The surface covered by the binder consisted of a long loop and a neighbouring helix, with nonpolar side chains set among acidic and basic ones. It belonged to the target, a DUF2635 domain-containing protein from an unclassified Bradyrhizobium. All structures and effects on binding described here were computed, not measured.

Target sequence: MKNVFVKPARDADGNPMLVRDPQTMTPLDPAGEWKPLSQFWSRRLRDADVIEAAASPATVIAPPASPAQPLG

Starting design, a 78-residue minibinder: LLAIYRRRIAILKRIRMPLIMLLRMLEANAPMGLPKPIRTAREARIYVETLIAMYQILVEEEKERLRAQGQEPEDDDQ

Folding the sequences together gives this model.
């Protein structure tokens, strides 16, 4: 089971969406939590109710270099 | 107890579909829309989906509890 670090998405006013863990029925920490990539959490990511964060900070270091792709 | 959880899941799934449709209608009117009703509908959908997931966990736990007691598992075909 792969774990992902997720946090609630923000609405237009910047308020975190209220998303609860179905195992505990407690709200997801706005700073984020590690959760298993279950069907529930995958749906939350797909519907943009939560976002993946932090464990691998969003890096843009890898350029979109198309002409010299390494194989693999 | 298992039948109760499964019935609650079925009811929640029937509630979920109108919420999805309502949310899409509200979002289609978002340029003139009211952000409070859109956020409220989105939170309601999330809550219903969370309850469905909770009852699915309870179904699996109840199945394991029955097997640990040596009782027959019920309708796996359902």
């Amino acid at each position: 089971m792969k774990n992902v670090f997720v946090k609630p998405a923000r609405d237009a006013d910047g308020n975190p969406m209220l998303v609860r863990d179905p195992q505990t029925m407690t709200p997801l920490d706005p700073a984020g939590e590690w959760k298993p990539l279950s069907q529930f959490w995958s749906r939350r990511l797909r519907d943009a109710d939560v976002i993946e964060a932090a464990a691998s900070p969003a890096t843009v270091i890898a350029p979109p270099a198309s002409p010299a792709q390494p194989l693999g | 107890l298992l039948a109760i959880y499964r019935r609650r899941i079925a009811i929640l799934k029937r509630i979920r579909m109108p919420l999805i449709m309502l949310l899409r209608m509200l979002e289609a009117n978002a340029p003139m829309g009211l952000p409070k009703p859109i956020r409220t509908a989105r939170e309601a959908r999330i809550y219903v989906e969370t309850l469905i997931a909770m009852y699915q966990i309870l179904v699996e736990e109840e199945k394991e509890r029955l097997r640990a007691q040596g009782q027959e598992p019920e309708d796996d075909d359902q």

The binder met the target mainly through its second helix. Its Arg39, Arg42 and Arg45 formed salt bridges with target aspartates, and its Glu49 paired with target Arg44. Binder Ile46 lay among these charges, while Thr50, Ala53, Met54 and Ile57 gathered around target Pro22. In each round, mutations were made in the best binder so far, called the reference, and the variant was compared with it.

The first round combined R39D, R42H and R45G, and the variant was far inferior by the score. In the reference, Arg39 had paired with target Asp11, Arg42 with target Asp49, and Arg45 with target Asp47 and Asp49. The variant could not be placed reliably on the target. Removing three positive charges and setting an acid beside Asp11 probably spoiled the charge match, although each mutation's share was unknown.

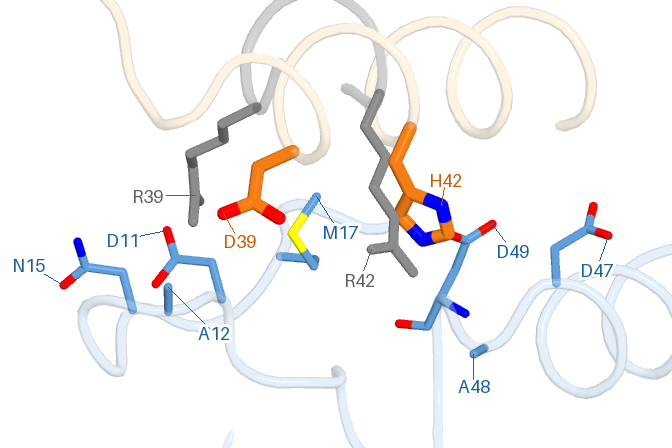
R39D and R42H overlaid on the reference pose near target Asp11, Met17 and Asp49, with old side chains in gray, new ones in orange and target residues in blue. Throughout, dashed lines are the polar contacts of just the one model drawn; the text counts only contacts that most of the models share.

A41V and E43Q, tried next, left the score essentially unchanged. Position 41 made no lasting contact as either alanine or valine. Glu43 had only grazed target Met17 and Leu18, whereas Gln43 rested against both and hydrogen-bonded to the Leu18 backbone. These added contacts brought no clear predicted benefit, and the starting design remained the reference.

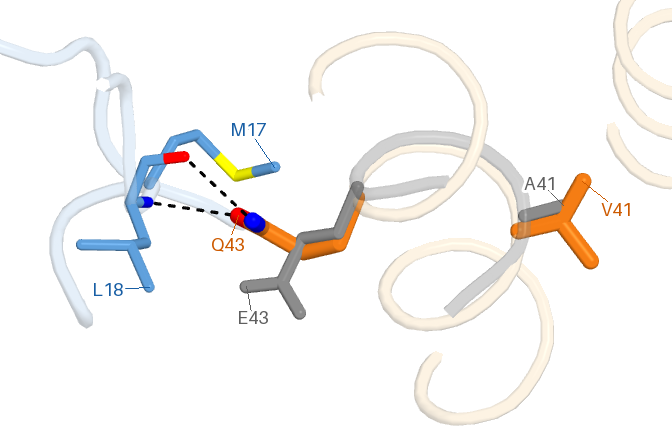
E43Q and A41V, shown with target Met17 and Leu18.

The third round introduced P37E, which was expected to enhance affinity and was carried forward. Neither side chain touched the target steadily, so contacts did not explain the gain. Proline lacks the backbone NH used in helical hydrogen bonding, and replacing it may have steadied the second helix just ahead of the binder's Arg39.

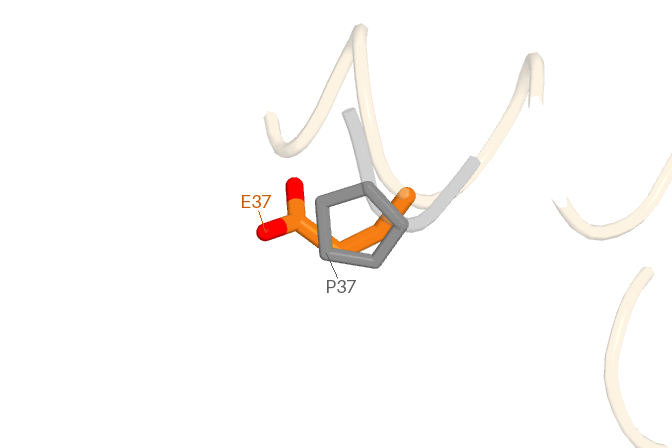
P37E, with no target residue near enough to be drawn.

Together, T50V and I57W were expected to reduce affinity sharply. Thr50 had nestled among target Arg20, Pro22, Met25 and Phe40, and Ile57 had leaned on target Pro22 and Gln23. No dependable binding geometry emerged for the variant, which was dropped. Valine resembles threonine in size but lacks its hydroxyl, while tryptophan is much bulkier than isoleucine, so either could have disturbed the fit.

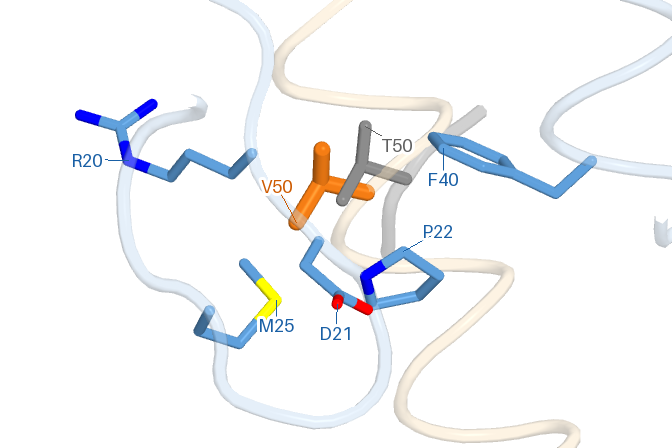
T50V overlaid on the reference pose, among target Arg20, Pro22, Met25 and Phe40.

In the fifth round, P35T and D75E gave a design that was superior by the score, and both were kept. Pro35, early in the second helix, had scarcely reached target Ala12, but threonine settled against it. Position 75 lay in a binder loop and had no stable contact before or after. The closer approach to Ala12 was a plausible contributor, though the mutations were not tested separately.

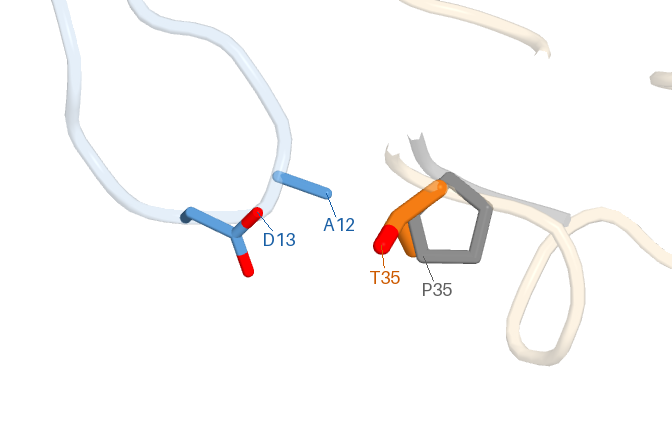
P35T beside target Ala12 and Asp13.

A variant carrying R45K, D76Q and D77Y was inferior by the score and was set aside. Arg45 had lain against target Asp47 and bridged both Asp47 and Asp49. Lysine, with its more compact charged group, kept only the Asp47 salt bridge and remained near the like charge of target Arg44. Binder Glu43 gained contacts with target Met17 and Leu18. The lost bridge may have mattered, but so may the removal of two acids from the binder's tail, although neither tail position engaged the target.

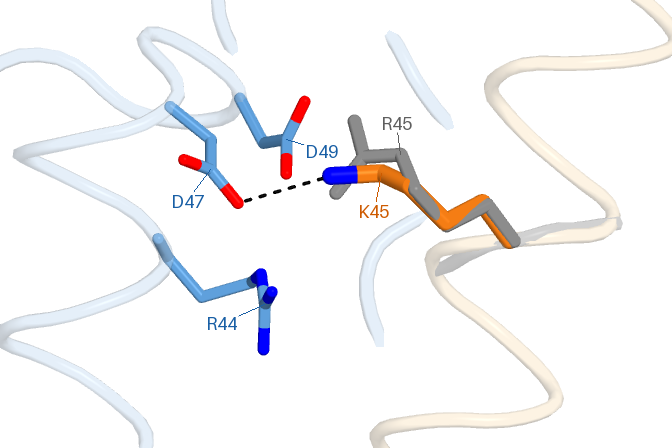
R45K with target Arg44, Asp47 and Asp49.

The seventh round brought K36Q, R39F and A53H, with a large expected reduction in affinity. Lys36 had made no steady contact, but Arg39 had paired with target Asp11 and hydrogen-bonded to the target backbone at Asn15 and Pro16, which phenylalanine cannot do. Ala53 had sat against target Pro22 and Phe40, where histidine might have been too large. These remained inferences, since the variant's placement was uncertain, and the reference stood.

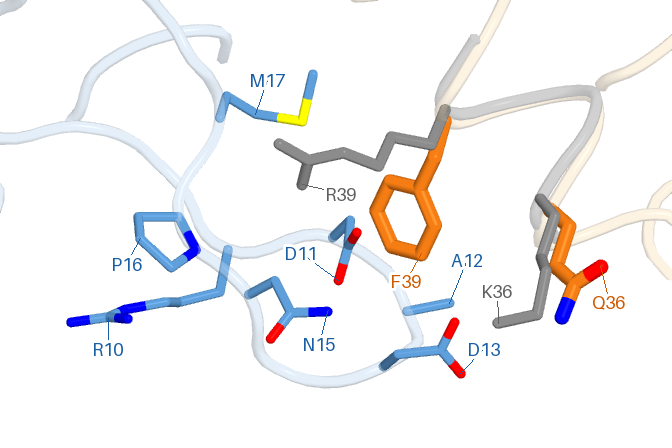
R39F and K36Q overlaid on the reference pose, near target Asp11, Asn15, Pro16 and Met17.

On its own, I46S was expected to reduce affinity. Ile46, in the middle of the binding face, had pressed against target Val19 and Asp49. The small, polar serine only brushed these residues and their neighbours, suggesting that the site needed more nonpolar bulk. A new hydrogen bond from binder Thr50 to the backbone of target Arg20 did not compensate, and isoleucine was retained.

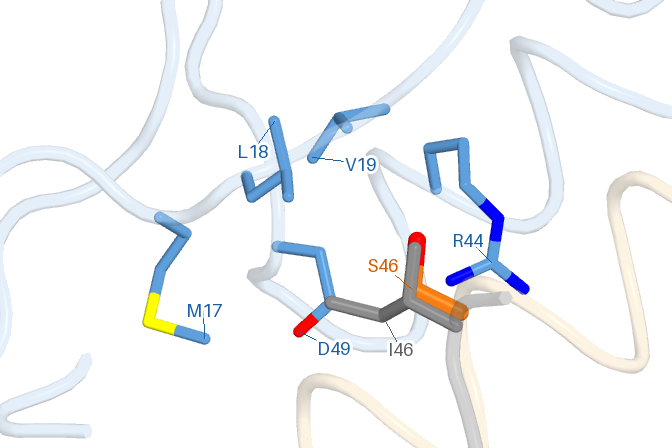
I46S among target Leu18, Val19, Arg44 and Asp49.

R39A, I46T and I57V made the ninth variant markedly inferior by the score. Ala39 lost the salt bridge and backbone hydrogen bonds of arginine and hardly reached target Asp11. Thr46 hydrogen-bonded to target Asp49 but no longer rested on Val19, and Val57 lost target Pro22 while only skimming Gln23. Shrinking three side chains had apparently loosened the interface at both ends and in the middle. None was kept.

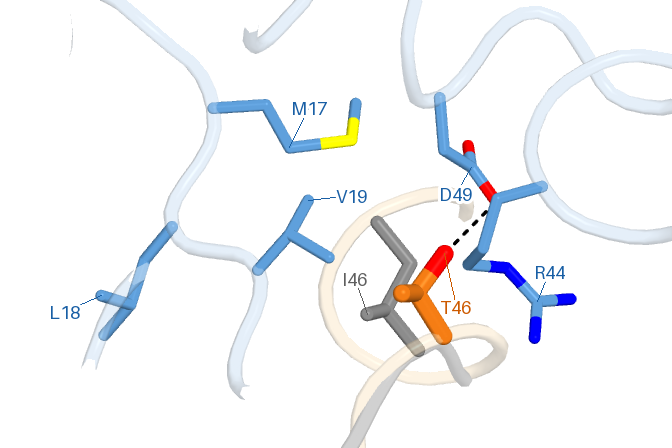
I46T with target Val19, Arg44 and Asp49.

The tenth round tested only E49M, which was expected to reduce affinity greatly and was discarded. Glu49 had lain along target Arg44 and formed a salt bridge with it, despite the nearby negative charge of target Asp47. With methionine, no convincing complex was predicted. The attraction to Arg44 thus seemed to outweigh any repulsion from Asp47, and a long neutral side chain did not substitute for it.

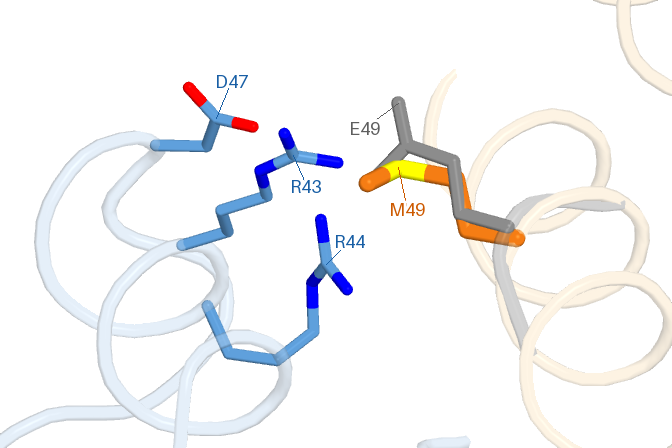
E49M overlaid on the reference pose, beside target Arg43, Arg44 and Asp47.

When K36A, E49F and M54L were combined, the result was far inferior by the score, leaving the reference in place. The variant had no well-defined position on the target. Phenylalanine could not form the salt bridge to target Arg44, a likely cause given the preceding round. Exchanging Met54, which had touched target Pro22 and Met25, for a branched leucine might also have contributed, whereas Lys36 had no stable contact to lose.

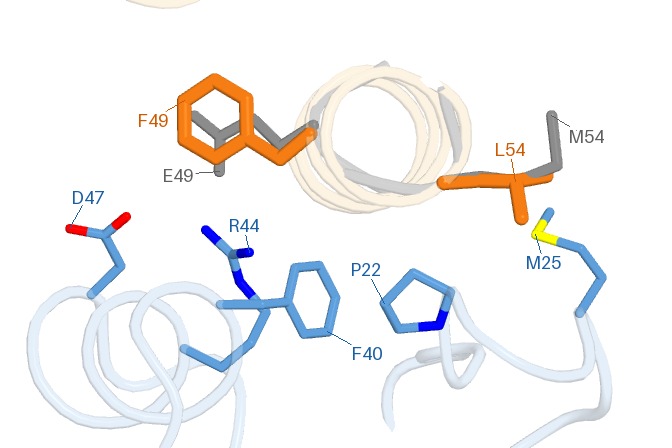
E49F and M54L overlaid on the reference pose, with target Pro22, Met25, Phe40 and Arg44.

In the twelfth round, the single mutation R45A was expected to reduce affinity severely. Alanine removed the charge that had engaged target Asp47 and Asp49, and the complex could no longer be modelled with confidence. A long, positive side chain appeared valuable here even with target Arg44 close by, and the mutation was rejected.

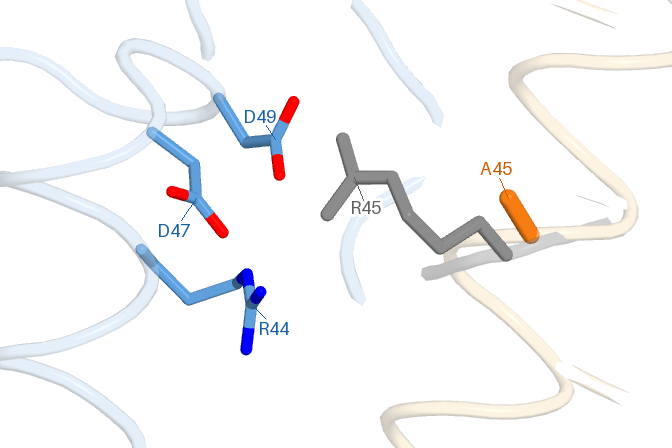
R45A near target Arg44, Asp47 and Asp49.

Next came A10R, A41V and E43Q, which together were superior by the score and defined a new reference. Gln43 again lay against target Met17 and Leu18 and bonded to the Leu18 backbone. Position 10, in the first helix, and position 41 had no steady target contact. Binder Thr35 lost its packing with target Ala12, and binder Glu49 came near the like charge of target Asp49. The neutral second round made Arg10 a candidate for the gain, but the reference had changed in between, so the cause stayed unresolved.

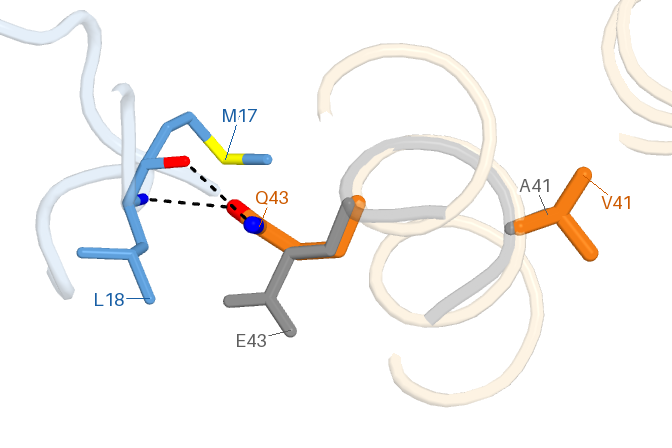
E43Q and A41V in a view that includes target Met17 and Leu18.

The fourteenth round, with R16E, Q43N and E49K, was inferior by the score and was not carried forward. Glu16, in the first helix, removed a positive charge from beside target Arg43 without gaining a contact. Asn43 kept the bond to target Leu18 but lost Met17. Lys49 still touched target Arg44, yet exchanged the salt bridge for likely repulsion from Arg43 and Arg44. Binder Arg39 also traded its backbone hydrogen bonds for a salt bridge to target Asp13. Losing Glu49 was again a plausible cause, though why this variant suffered less than E49M was unclear.

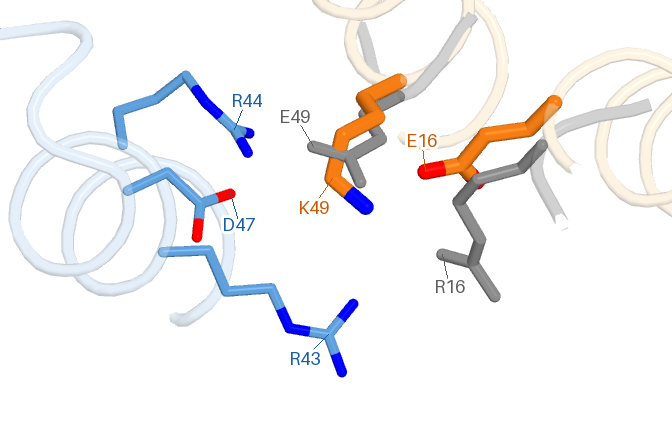
E49K and R16E with target Arg43, Arg44 and Asp47.

I20V, E27R and R45K were jointly expected to enhance affinity, and all three entered the reference. Positions 20 and 27, in the first helix, made no lasting target contact. As before, Lys45 paired with target Asp47 but not Asp49. Binder Glu49 was no longer close to target Asp49, while binder Arg39 lost its packing against target Met17. These shifts did not clearly explain the gain. Together with the sixth round, they suggested that lysine was tolerable here, with the outcome depending on the accompanying mutations.

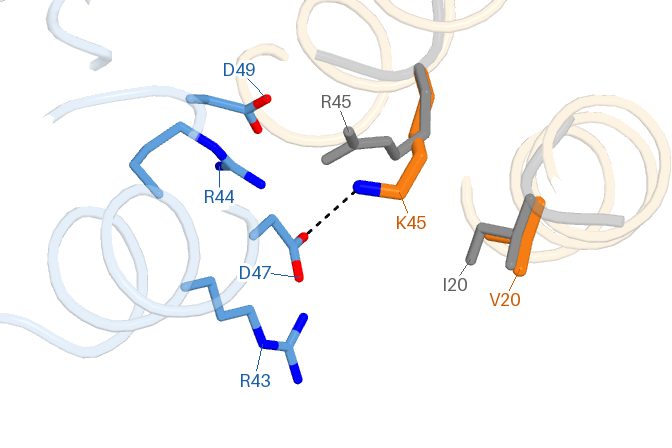
R45K and I20V, shown with target Arg44, Asp47 and Asp49.

The sixteenth round paired R42F with I46T and was much inferior by the score, so the reference was kept. Phe42 lay against target Met17, Asp47 and Asp49, but lacked arginine's salt bridge to Asp49 and its hydrogen bond to the target's Ala48 backbone. Thr46 again gave up target Val19 and hydrogen-bonded to Asp49. Binder Arg39 and Gln43 also lost their bonds to the target backbone, suggesting that the disturbance spread along the interface.

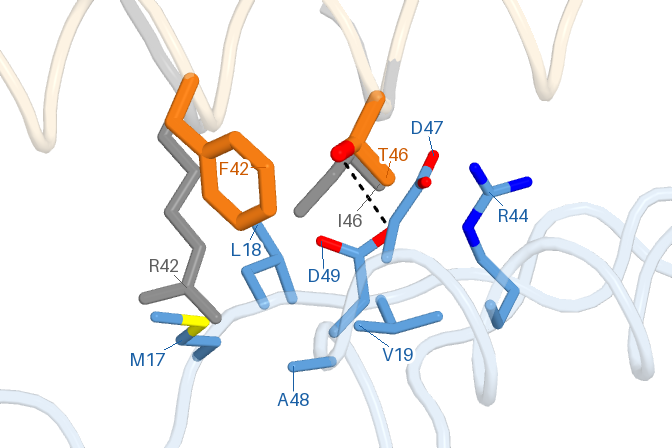
R42F and I46T among target Met17, Val19, Asp47, Ala48 and Asp49.

The best design overall was that of the fifteenth round, which was far superior to the start by the score and had a confidently predicted interface. It carried A10R, I20V, E27R, P35T, P37E, A41V, E43Q, R45K and D75E.

Final sequence: LLAIYRRRIRILKRIRMPLVMLLRMLRANAPMGLTKEIRTVRQAKIYVETLIAMYQILVEEEKERLRAQGQEPEEDDQ

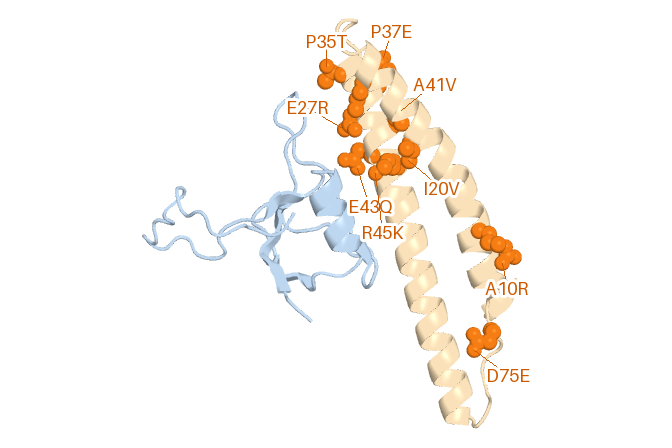
The whole final complex, with the target in pale blue, the binder in pale orange and side chains that differ from the start as orange spheres.

For this target, the predictions favored a binder helix whose charges complemented the surface. Single mutations gave the clearest support to a positive side chain at binder position 45 facing target Asp47, glutamate at 49 facing target Arg44, and a sizeable hydrophobic residue at 46 against target Val19. Combined mutations supported, less directly, arginines at 39 and 42, each reaching both a target aspartate and the target backbone, and the retention of binder Thr50, Ala53, Met54 and Ile57 over the patch around target Pro22.

At the edge of the interface, the predictions preferred glutamate to proline at binder position 37, while Thr35 and Gln43 were accepted without proof of individual benefit. They disfavored variants that neutralized or reversed the paired charges, put a small polar residue at 46, or included bulky rings at 53 or 57.